User: My target is a DUF306 domain-containing protein from Betaproteobacteria.

Target sequence: MNMPSLRTRGFLHPLIWLLPAVLSMLTACAGATSAPGGAVALVGTEWQLQSINGQPVMDRSRASLQFPESGRVAGNGSCNTFVGAVAIDNESIIFRQMASTKMACMGGASEQESRYMEALRQAQRYQVIDGQLLIHVQGMEQPLRFKKK

Starting minibinder: QDDDDEFERIAEEMFRILRRQMRRNGGRATILFDGQEFEFWNNDDDDEDELREVFFRQFRDHRRQQ

This is the structural model for those sequences.
Amino acid sequence: MNMPSLRTRGFLHPLIWLLPAVLSMLTACAGATSAPGGAVALVGTEWQLQSINGQPVMDRSRASLQFPESGRVAGNGSCNTFVGAVAIDNESIIFRQMASTKMACMGGASEQESRYMEALRQAQRYQVIDGQLLIHVQGMEQPLRFKKK
Amino acid sequence: QDDDDEFERIAEEMFRILRRQMRRNGGRATILFDGQEFEFWNNDDDDEDELREVFFRQFRDHRRQQ
């Protein structure tokens, strides 16, 4: 008479298993590293331009790129000083609000400066490899290449 | 970050650079900002506050037109 064991694995089993899966997904979202890899790697660094689209810079070139703090960029275009904003997200790099002086440079430095500054305005992605910064530019077959200072 | 704060910091830094260039270049300098050229003159009679006001007005006006 006292045999009706009521209990069976009814509907409760499927719901219990779903709860752990939900928590696992939340943990995966919390696994987001505190910084996009590129942004932290660049802040506080200074770089000397070595080439533009495979063409070496002029001898004794002052062309440079600096990341003095998050979201900011500064440097020398070849003889003029520039400042601006930079947005870095994963491998993406976008320069905005670029301002520079515009004095006449001697020799071929003005042409090099124009090529460099135009390339920065069209930058899309970057990599850091073996102490070199490579900035890939829309419409350029080879990147801007920098050596760490 | 607040875009207005970022713009003001960039403009402030560029104004300091502008003044340095004008001292070396006879009271004249040209700035390139977002692909547009801006020319500035500072005569012996102009004070720094007036130059600063013109500079920031031009930069802010340019930004609004974007």
């Amino acid at each position: 008479m006292n045999m009706p064991s009521l209990r069976t694995r009814g509907f409760l089993h499927p719901l219990i298993w779903l709860l752990p899966a939900v928590l696992s997904m939340l943990t995966a979202c919390a696994g987001a590293t505190s910084a996009p890899g590129g942004a932290v790697a660049l802040v506080g660094t200074e770089w000397q331009l070595q080439s533009i689209n495979g063409q070496p810079v002029m001898d004794r070139s002052r062309a440079s790129l600096q990341f003095p703090e998050s979201g900011r960029v500064a440097g020398n275009g070849s003889c003029n000083t520039f400042v601006g904003a930079v947005a870095i997200d994963n491998e993406s790099i976008i320069f905005r609000q670029m301002a520079s002086t515009k004095m006449a440079c001697m020799g071929g430095a003005s042409e090099q400066e124009s090529r460099y500054m135009e390339a920065l305005r069209q930058a899309q992605r970057y990599q850091v490899i073996d102490g070199q910064l490579l900035i890939h530019v829309q419409g350029m077959e080879q990147p801007l290449r920098f050596k760490k200072k | 970050q607040d875009d207005d704060d970022e713009f003001e910091r960039i403009a402030e830094e560029m104004f300091r650079i502008l003044r340095r260039q004008m001292r070396r270049n006879g009271g004249r300098a040209t700035i390139l900002f977002d692909g547009q050229e801006f020319e500035f003159w500072n005569n012996d009679d102009d004070d720094e506050d007036e130059l600063r006001e013109v500079f920031f007005r031009q930069f802010r006006d340019h930004r609004r037109q974007q």

What is the site like?

Advisor: It is a patch of strands and loops. The binder's first helix lies across target Val83, Gly84 and Ala85, near Arg72, while its first strand and the following loop form backbone hydrogen bonds with target Met98, Ser100 and Lys102. Below, residues numbered up to 66 are the binder's, and higher numbers are the target's. All structures and outcomes here are computed, not measured.

User: Summarise the binding consequence of the first step, Ile10Asn, Met14Tyr and Phe33Ile.

Advisor: Greatly reduced binding is predicted. The original side chains cover target Val83 to Ala85, Gln97, Ala99 and Ser100, and the variant cannot be placed reliably. Changing polarity and shape together probably disrupts this hydrophobic cluster. The starting design remains the baseline, which only an improvement replaces.

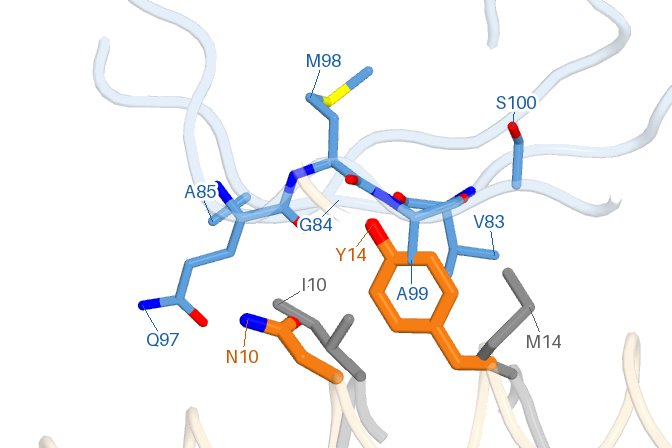
Ile10Asn and Met14Tyr on the earlier pose near target Val83, Ala85 and Ala99, with old side chains gray, new ones orange and target residues blue. These views use one predicted model apiece and draw its polar contacts as dashes; only those that persist from model to model count as bonds in the text.

User: Gln21Phe with Leu32Phe would impair recognition of the target. True?

Advisor: True, predicted recognition is impaired. Phe21 keeps the contact with target Thr101 and adds Met103, and Phe32 retains the backbone bond to Ser100. Binder Ile10 loses Gln97, but these small changes don't clearly explain the decline.

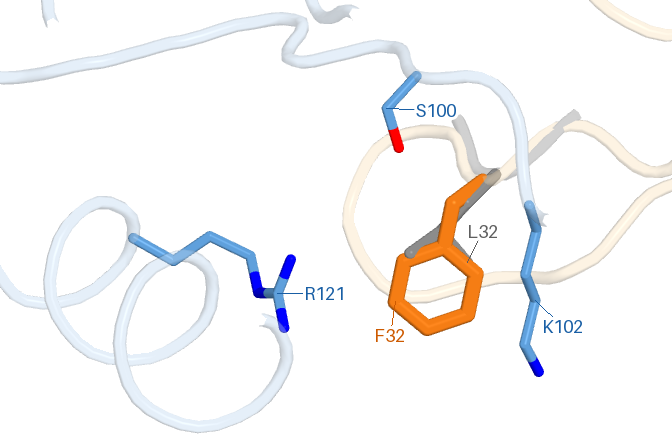
Leu32Phe beside target Ser100, Lys102 and Arg121.

User: What happens to binding with Glu6Gln, Met14Ile and Glu37Gln?

Advisor: Predicted binding decreases. Position 6 trades packing against target Ala85 for a hydrogen bond to the Gly71 backbone, Ile14 loses Ser100, and Ile10 loses Gln97. Neutral Gln37 hydrogen-bonds to Lys102 in place of a salt bridge. Both thinner packing and lost charge may contribute.

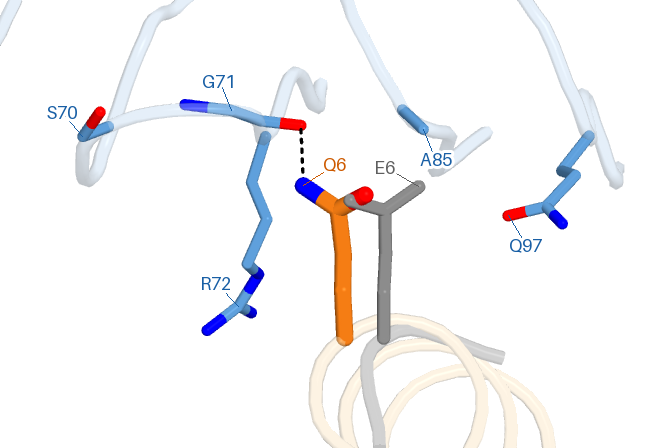
Glu6Gln near target Gly71, Arg72 and Ala85.

User: Is the Glu13Ala, Leu32Phe and Phe33Asn variant a stronger binder than the baseline?

Advisor: No, it is predicted to be weaker. The binder sits differently, without Glu13's salt bridge to target Arg72, position 32's backbone bond to Ser100 or Phe33's packing against Gln97 and Ala99. Small, polar asparagine is plausibly a poor substitute for the ring.

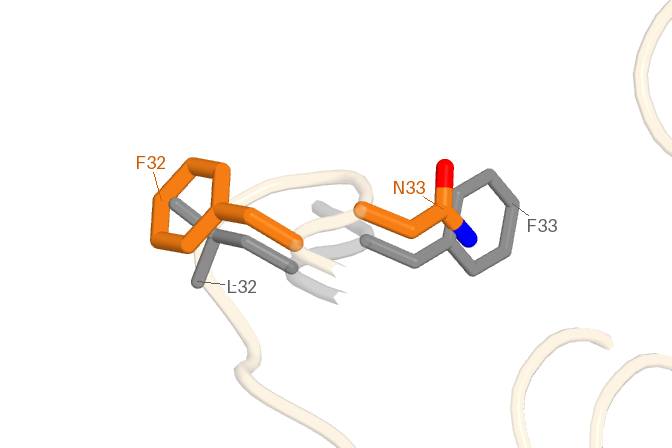
Phe33Asn and Leu32Phe, with the old binder laid onto the new pose.

User: Should Arg9Ala with Leu32Glu bind worse than the baseline?

Advisor: No, it is expected to bind better. Arg9 pairs with target Glu69 but also sits near positive Arg72, which alanine merely grazes. Glu32 keeps the backbone bond to Ser100 and adds packing and a salt bridge with Lys102. Less repulsion and a new charge pair could both help, and both mutations carry forward.

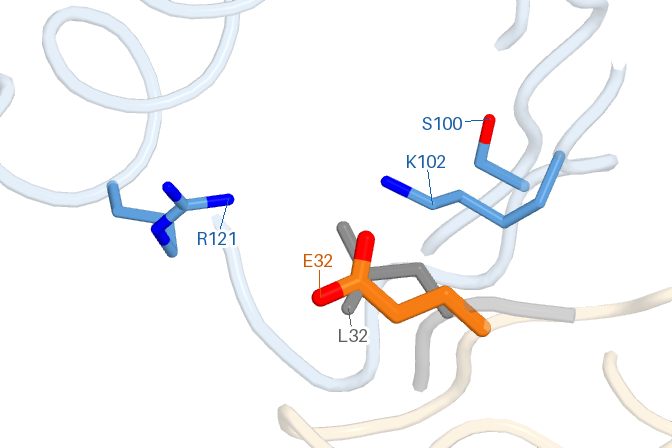
Leu32Glu beside target Ser100, Lys102 and Arg121.

User: Would adding Ile10Val, Ile31Leu and Phe33Tyr improve our hit?

Advisor: No, a large setback is predicted. The binder shifts, and all three positions lose their hold on a surface that includes target Gly84, Gln97, Ala99 and Thr101. Binder Thr30 and Glu32 stop packing against Lys102, and Asp34 loses its backbone bond to Met98. Even conservative changes, taken together, appear able to upset the fit.

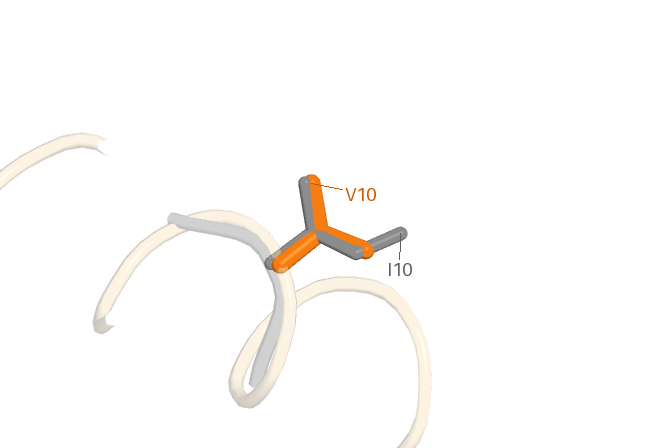
Ile10Val, with the old binder superimposed on the new pose.

User: Summarise what Gln1Ser, Ile10Val and Arg63Lys do to binding.

Advisor: Enhanced binding is predicted, and all three join the baseline. Position 10 now rests on target Val83 and Gly84 instead of Gly84, Ala85 and Gln97, while binder Asp3 and Phe7 pick up Gln97. Positions 1 and 63 make no stable contact before or after, so the likeliest explanation is that the smaller valine lets the helix settle.

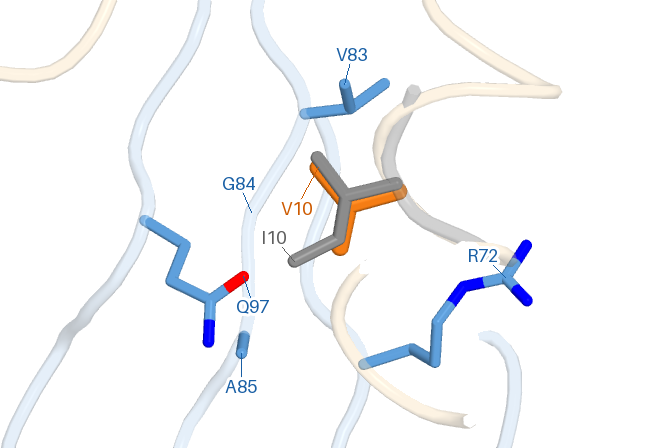
Ile10Val near target Val83, Gly84, Ala85 and Gln97.

User: Glu6Leu, Phe7Met and Ala9Val would impair recognition. True?

Advisor: True, and the predicted loss is large. In the baseline, Glu6 touches target Ala85, forms a salt bridge with Arg96 and hydrogen-bonds to Gln97. Leucine can make neither polar interaction and lies against Gly71 and Arg72. Met7 keeps Gln97 and Val9 meets Arg72, but Asp3 loses its Gln97 bond and Glu37 its Lys102 packing. Losing Glu6's polar network is a plausible cause.

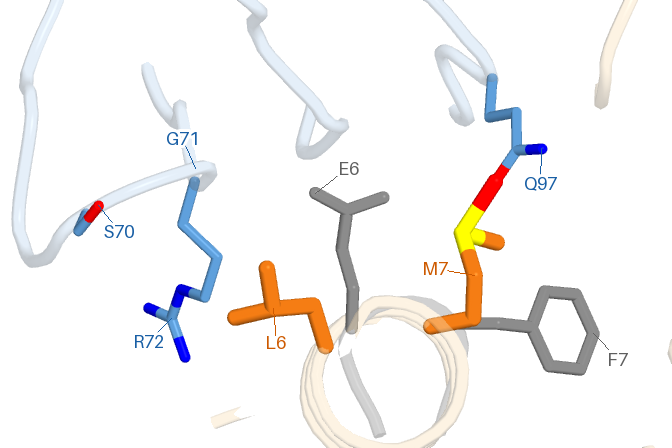
Glu6Leu and Phe7Met near target Gly71, Arg72 and Gln97, with the old binder on the new pose.

User: What happens if I introduce Glu6Lys, Glu13Gln and Ile17Asp?

Advisor: Modelled binding decreases. The pose changes, removing Glu6's contacts, Glu13's with target Val83 and Ile17's with Thr81. Lysine may be repelled by Arg96, and aspartate puts a charge where a hydrophobic side chain sat.

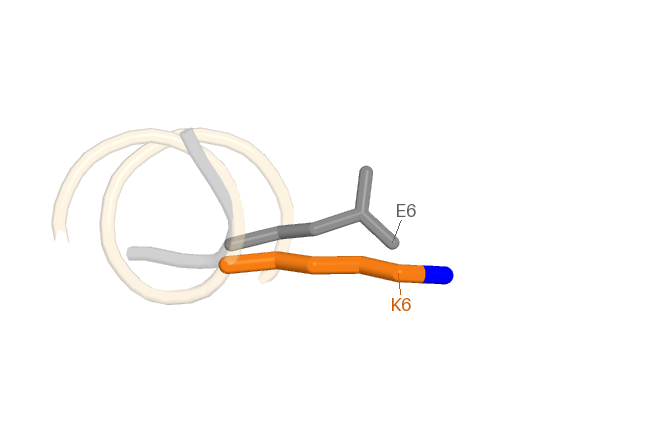
Glu6Lys, with the old binder overlaid on the new pose.

User: Is Val10Met with Thr30Leu stronger than the baseline?

Advisor: No, it is predicted to be equivalent, so neither is kept. Met10 holds target Val83 but loses Gly84. Leu30 preserves both the packing and the backbone bond with Lys102, suggesting that threonine's hydroxyl is dispensable. Elsewhere, Ile31 gains Thr101 and Glu6 loses its Gln97 hydrogen bond.

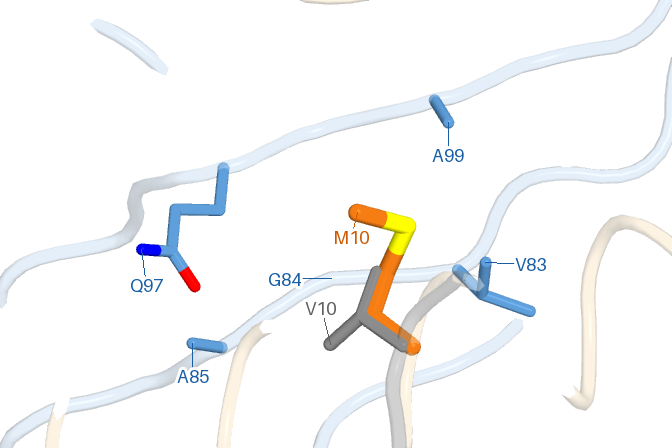
Val10Met near target Val83, Gly84 and Gln97.

User: Should Ile17Gln with Asp34Tyr bind worse?

Advisor: Yes, far worse than the baseline in the prediction. The binder adopts another pose, losing Ile17's contact with target Thr81 and Asp34's hydrogen bonds to Met98. Either a more polar helix face or a bulky ring in the loop could be responsible.

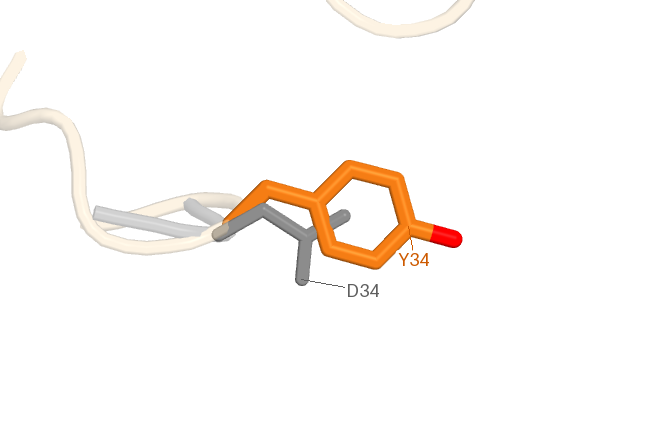
Asp34Tyr, with the old binder laid onto the new pose.

User: Would switching to Asp34Ala with Gln58Arg improve our hit?

Advisor: Yes, an improvement is predicted, and both carry forward. Ala34 gives up the hydrogen bonds and only brushes target Met98, while position 58 stays off the interface. Glu6 swaps its Gln97 hydrogen bond for packing, Val10 gains Gln97, Ile31 gains Thr101, and Phe59 loses Ala99. A small loop residue may let its neighbours seat better, though this step doesn't isolate it.

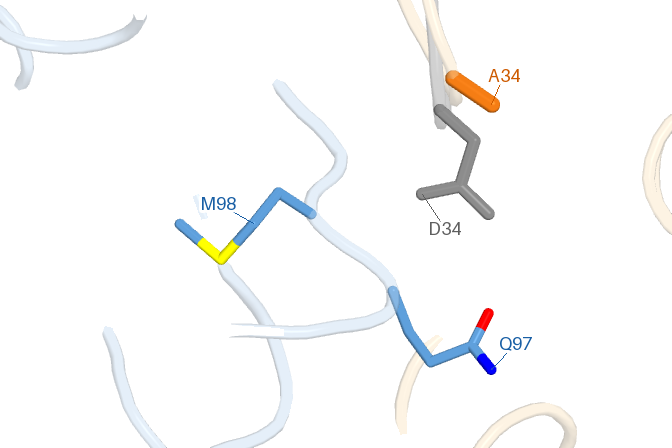
Asp34Ala beside target Gln97 and Met98.

User: Summarise the effect of Gln21Ala, Ile31Leu and Glu37Asp.

Advisor: Predicted binding is essentially unaltered, and the baseline stands. Ala21 nearly lets go of target Thr101, Leu31 keeps it, and Asp37 adds a salt bridge to its Lys102 contact. Ile17 gains Val83 and Thr101, perhaps offsetting the loss of Val83 by Val10 and Met14, and of Gln97 by Phe7.

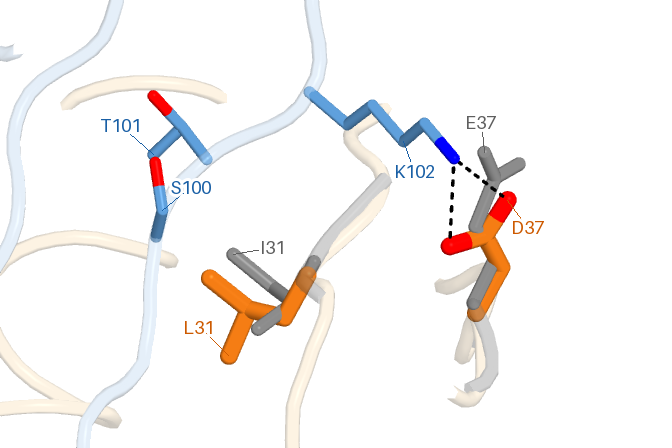
Ile31Leu and Glu37Asp near target Ser100, Thr101 and Lys102.

User: Glu32His with Phe33Asn would impair recognition. True?

Advisor: True, modelled recognition is severely impaired. Glu32's backbone bond to target Ser100 and salt bridge with Lys102 disappear, as does Phe33's packing against Gln97 and Ala99, and the binder sits differently. Removing the acid and the neighbouring ring together probably unmoors the strand.

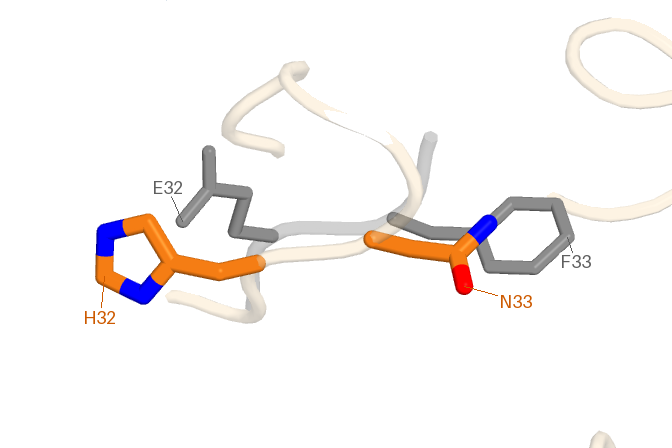
Glu32His and Phe33Asn, with the old binder superimposed on the new pose.

User: What happens to binding with Ala9Glu, Val10Ile and Glu32Leu?

Advisor: It is predicted to decrease. Glu9 turns a glancing contact with target Arg72 into a salt bridge, but Ile10 loses Val83, and Leu32 loses Lys102 while keeping its Ser100 backbone bond. The two reversions seem to outweigh anything the new charge pair offers.

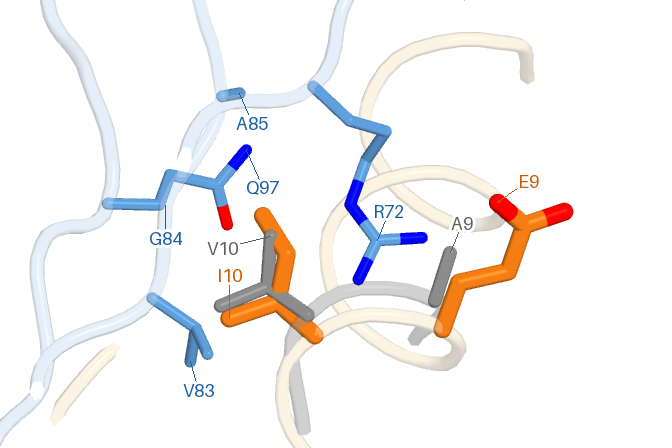
Val10Ile and Ala9Glu near target Arg72, Val83 and Gln97.

User: Is Thr30Val with Ile31Leu a stronger binder?

Advisor: No, the two designs are computed to be equivalent, so the baseline stays. Val30 retains the backbone bond and packing with target Lys102, and Leu31 still rests on Thr101. Side chains of similar size apparently do the same job here.

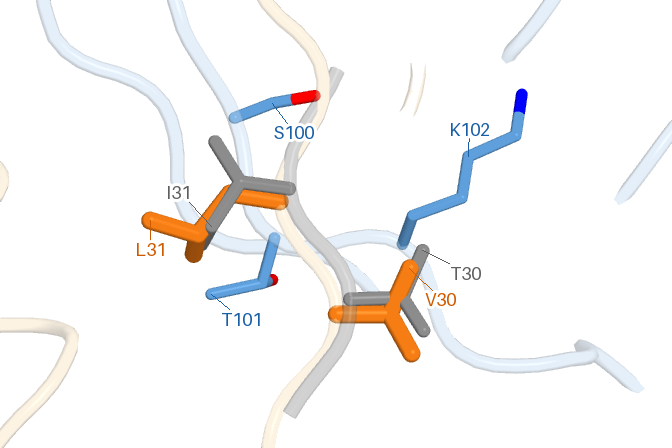
Thr30Val and Ile31Leu beside target Ser100, Thr101 and Lys102.

User: Should Met14Ile, Ile31Tyr and Phe33Val bind worse than the baseline?

Advisor: Yes, much worse binding is expected. Ile14 keeps target Val83, Ala99 and Ser100, but Tyr31 only skims Ser100 to Lys102 instead of packing against Thr101. Val33 holds Ala99 without reaching Gln97, and Val10 loses Val83. The strand may have too much bulk at 31 and too little at 33.

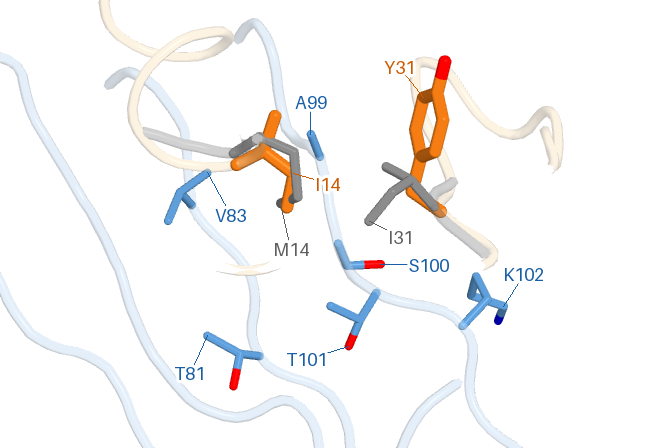
Met14Ile and Ile31Tyr near target Val83, Ala99 and Thr101.

User: Would Glu13Asp, Ile31Leu and Asp45Gly improve our hit?

Advisor: No, the prediction is a setback. Asp13 keeps target Val83 and gains a salt bridge with Arg72, Leu31 keeps Thr101, Ile17 gains Val83, and position 45 has no stable contact either way. The contacts don't explain the result. Since Leu31 is tolerated in other steps, suspicion falls on aspartate's lower helix propensity or glycine's flexibility.

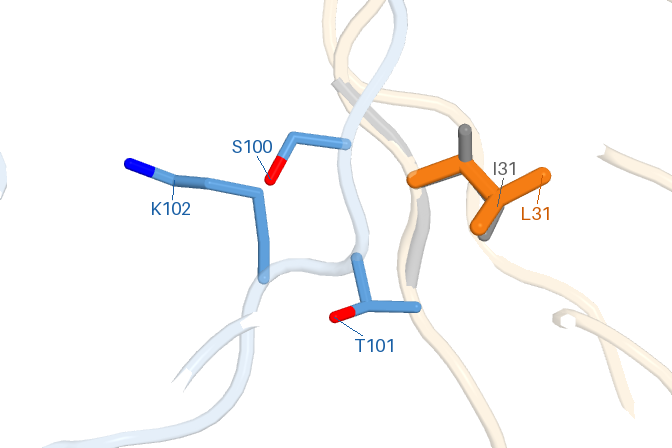
Ile31Leu beside target Ser100, Thr101 and Lys102.

User: Which design is best overall?

Advisor: The one carrying Gln1Ser, Arg9Ala, Ile10Val, Leu32Glu, Asp34Ala, Gln58Arg and Arg63Lys. It is predicted to bind far better than the start, with a confidently modelled interface.

Final sequence: SDDDDEFEAVAEEMFRILRRQMRRNGGRATIEFAGQEFEFWNNDDDDEDELREVFFRRFRDHKRQQ

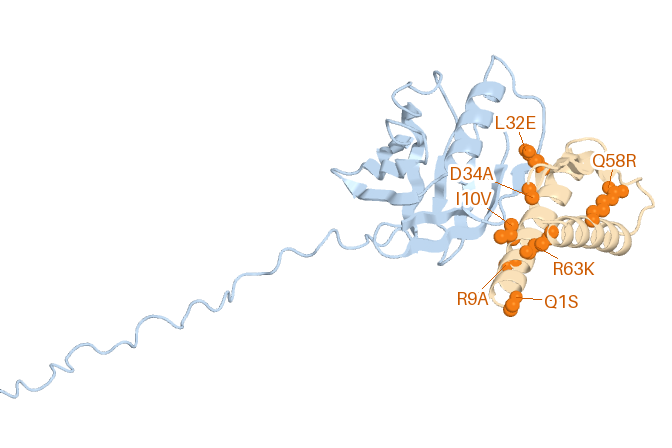
The final complex, with the target pale blue, the binder pale orange and side chains that differ from the start as orange spheres.

User: What does this target want from a binder?

Advisor: The predictions favor a hydrophobic centre, with binder Val10, Met14 and Phe33 covering target Val83 to Ala85, Gln97 and Ala99. Acidic side chains flank it, Glu6 pairing with Arg96 and Glu32 with Lys102. Binder positions 30 and 32 supply backbone hydrogen bonds to Lys102 and Ser100, and isoleucine or leucine at 31 rests on Thr101. Position 30 accepts threonine, valine or leucine, position 10 tolerates methionine, and alanine appears to suit 9 and 34.

They disfavor replacing Phe33 or Met14, removing the acids at 6, 13 and 32, and placing tyrosine at 31 or 34 or polar residues at 17. Positive charge near target Arg72 or Arg96 also looks unhelpful, although an extra salt bridge doesn't guarantee a gain. Every step combines mutations, so these preferences at single positions remain inferences.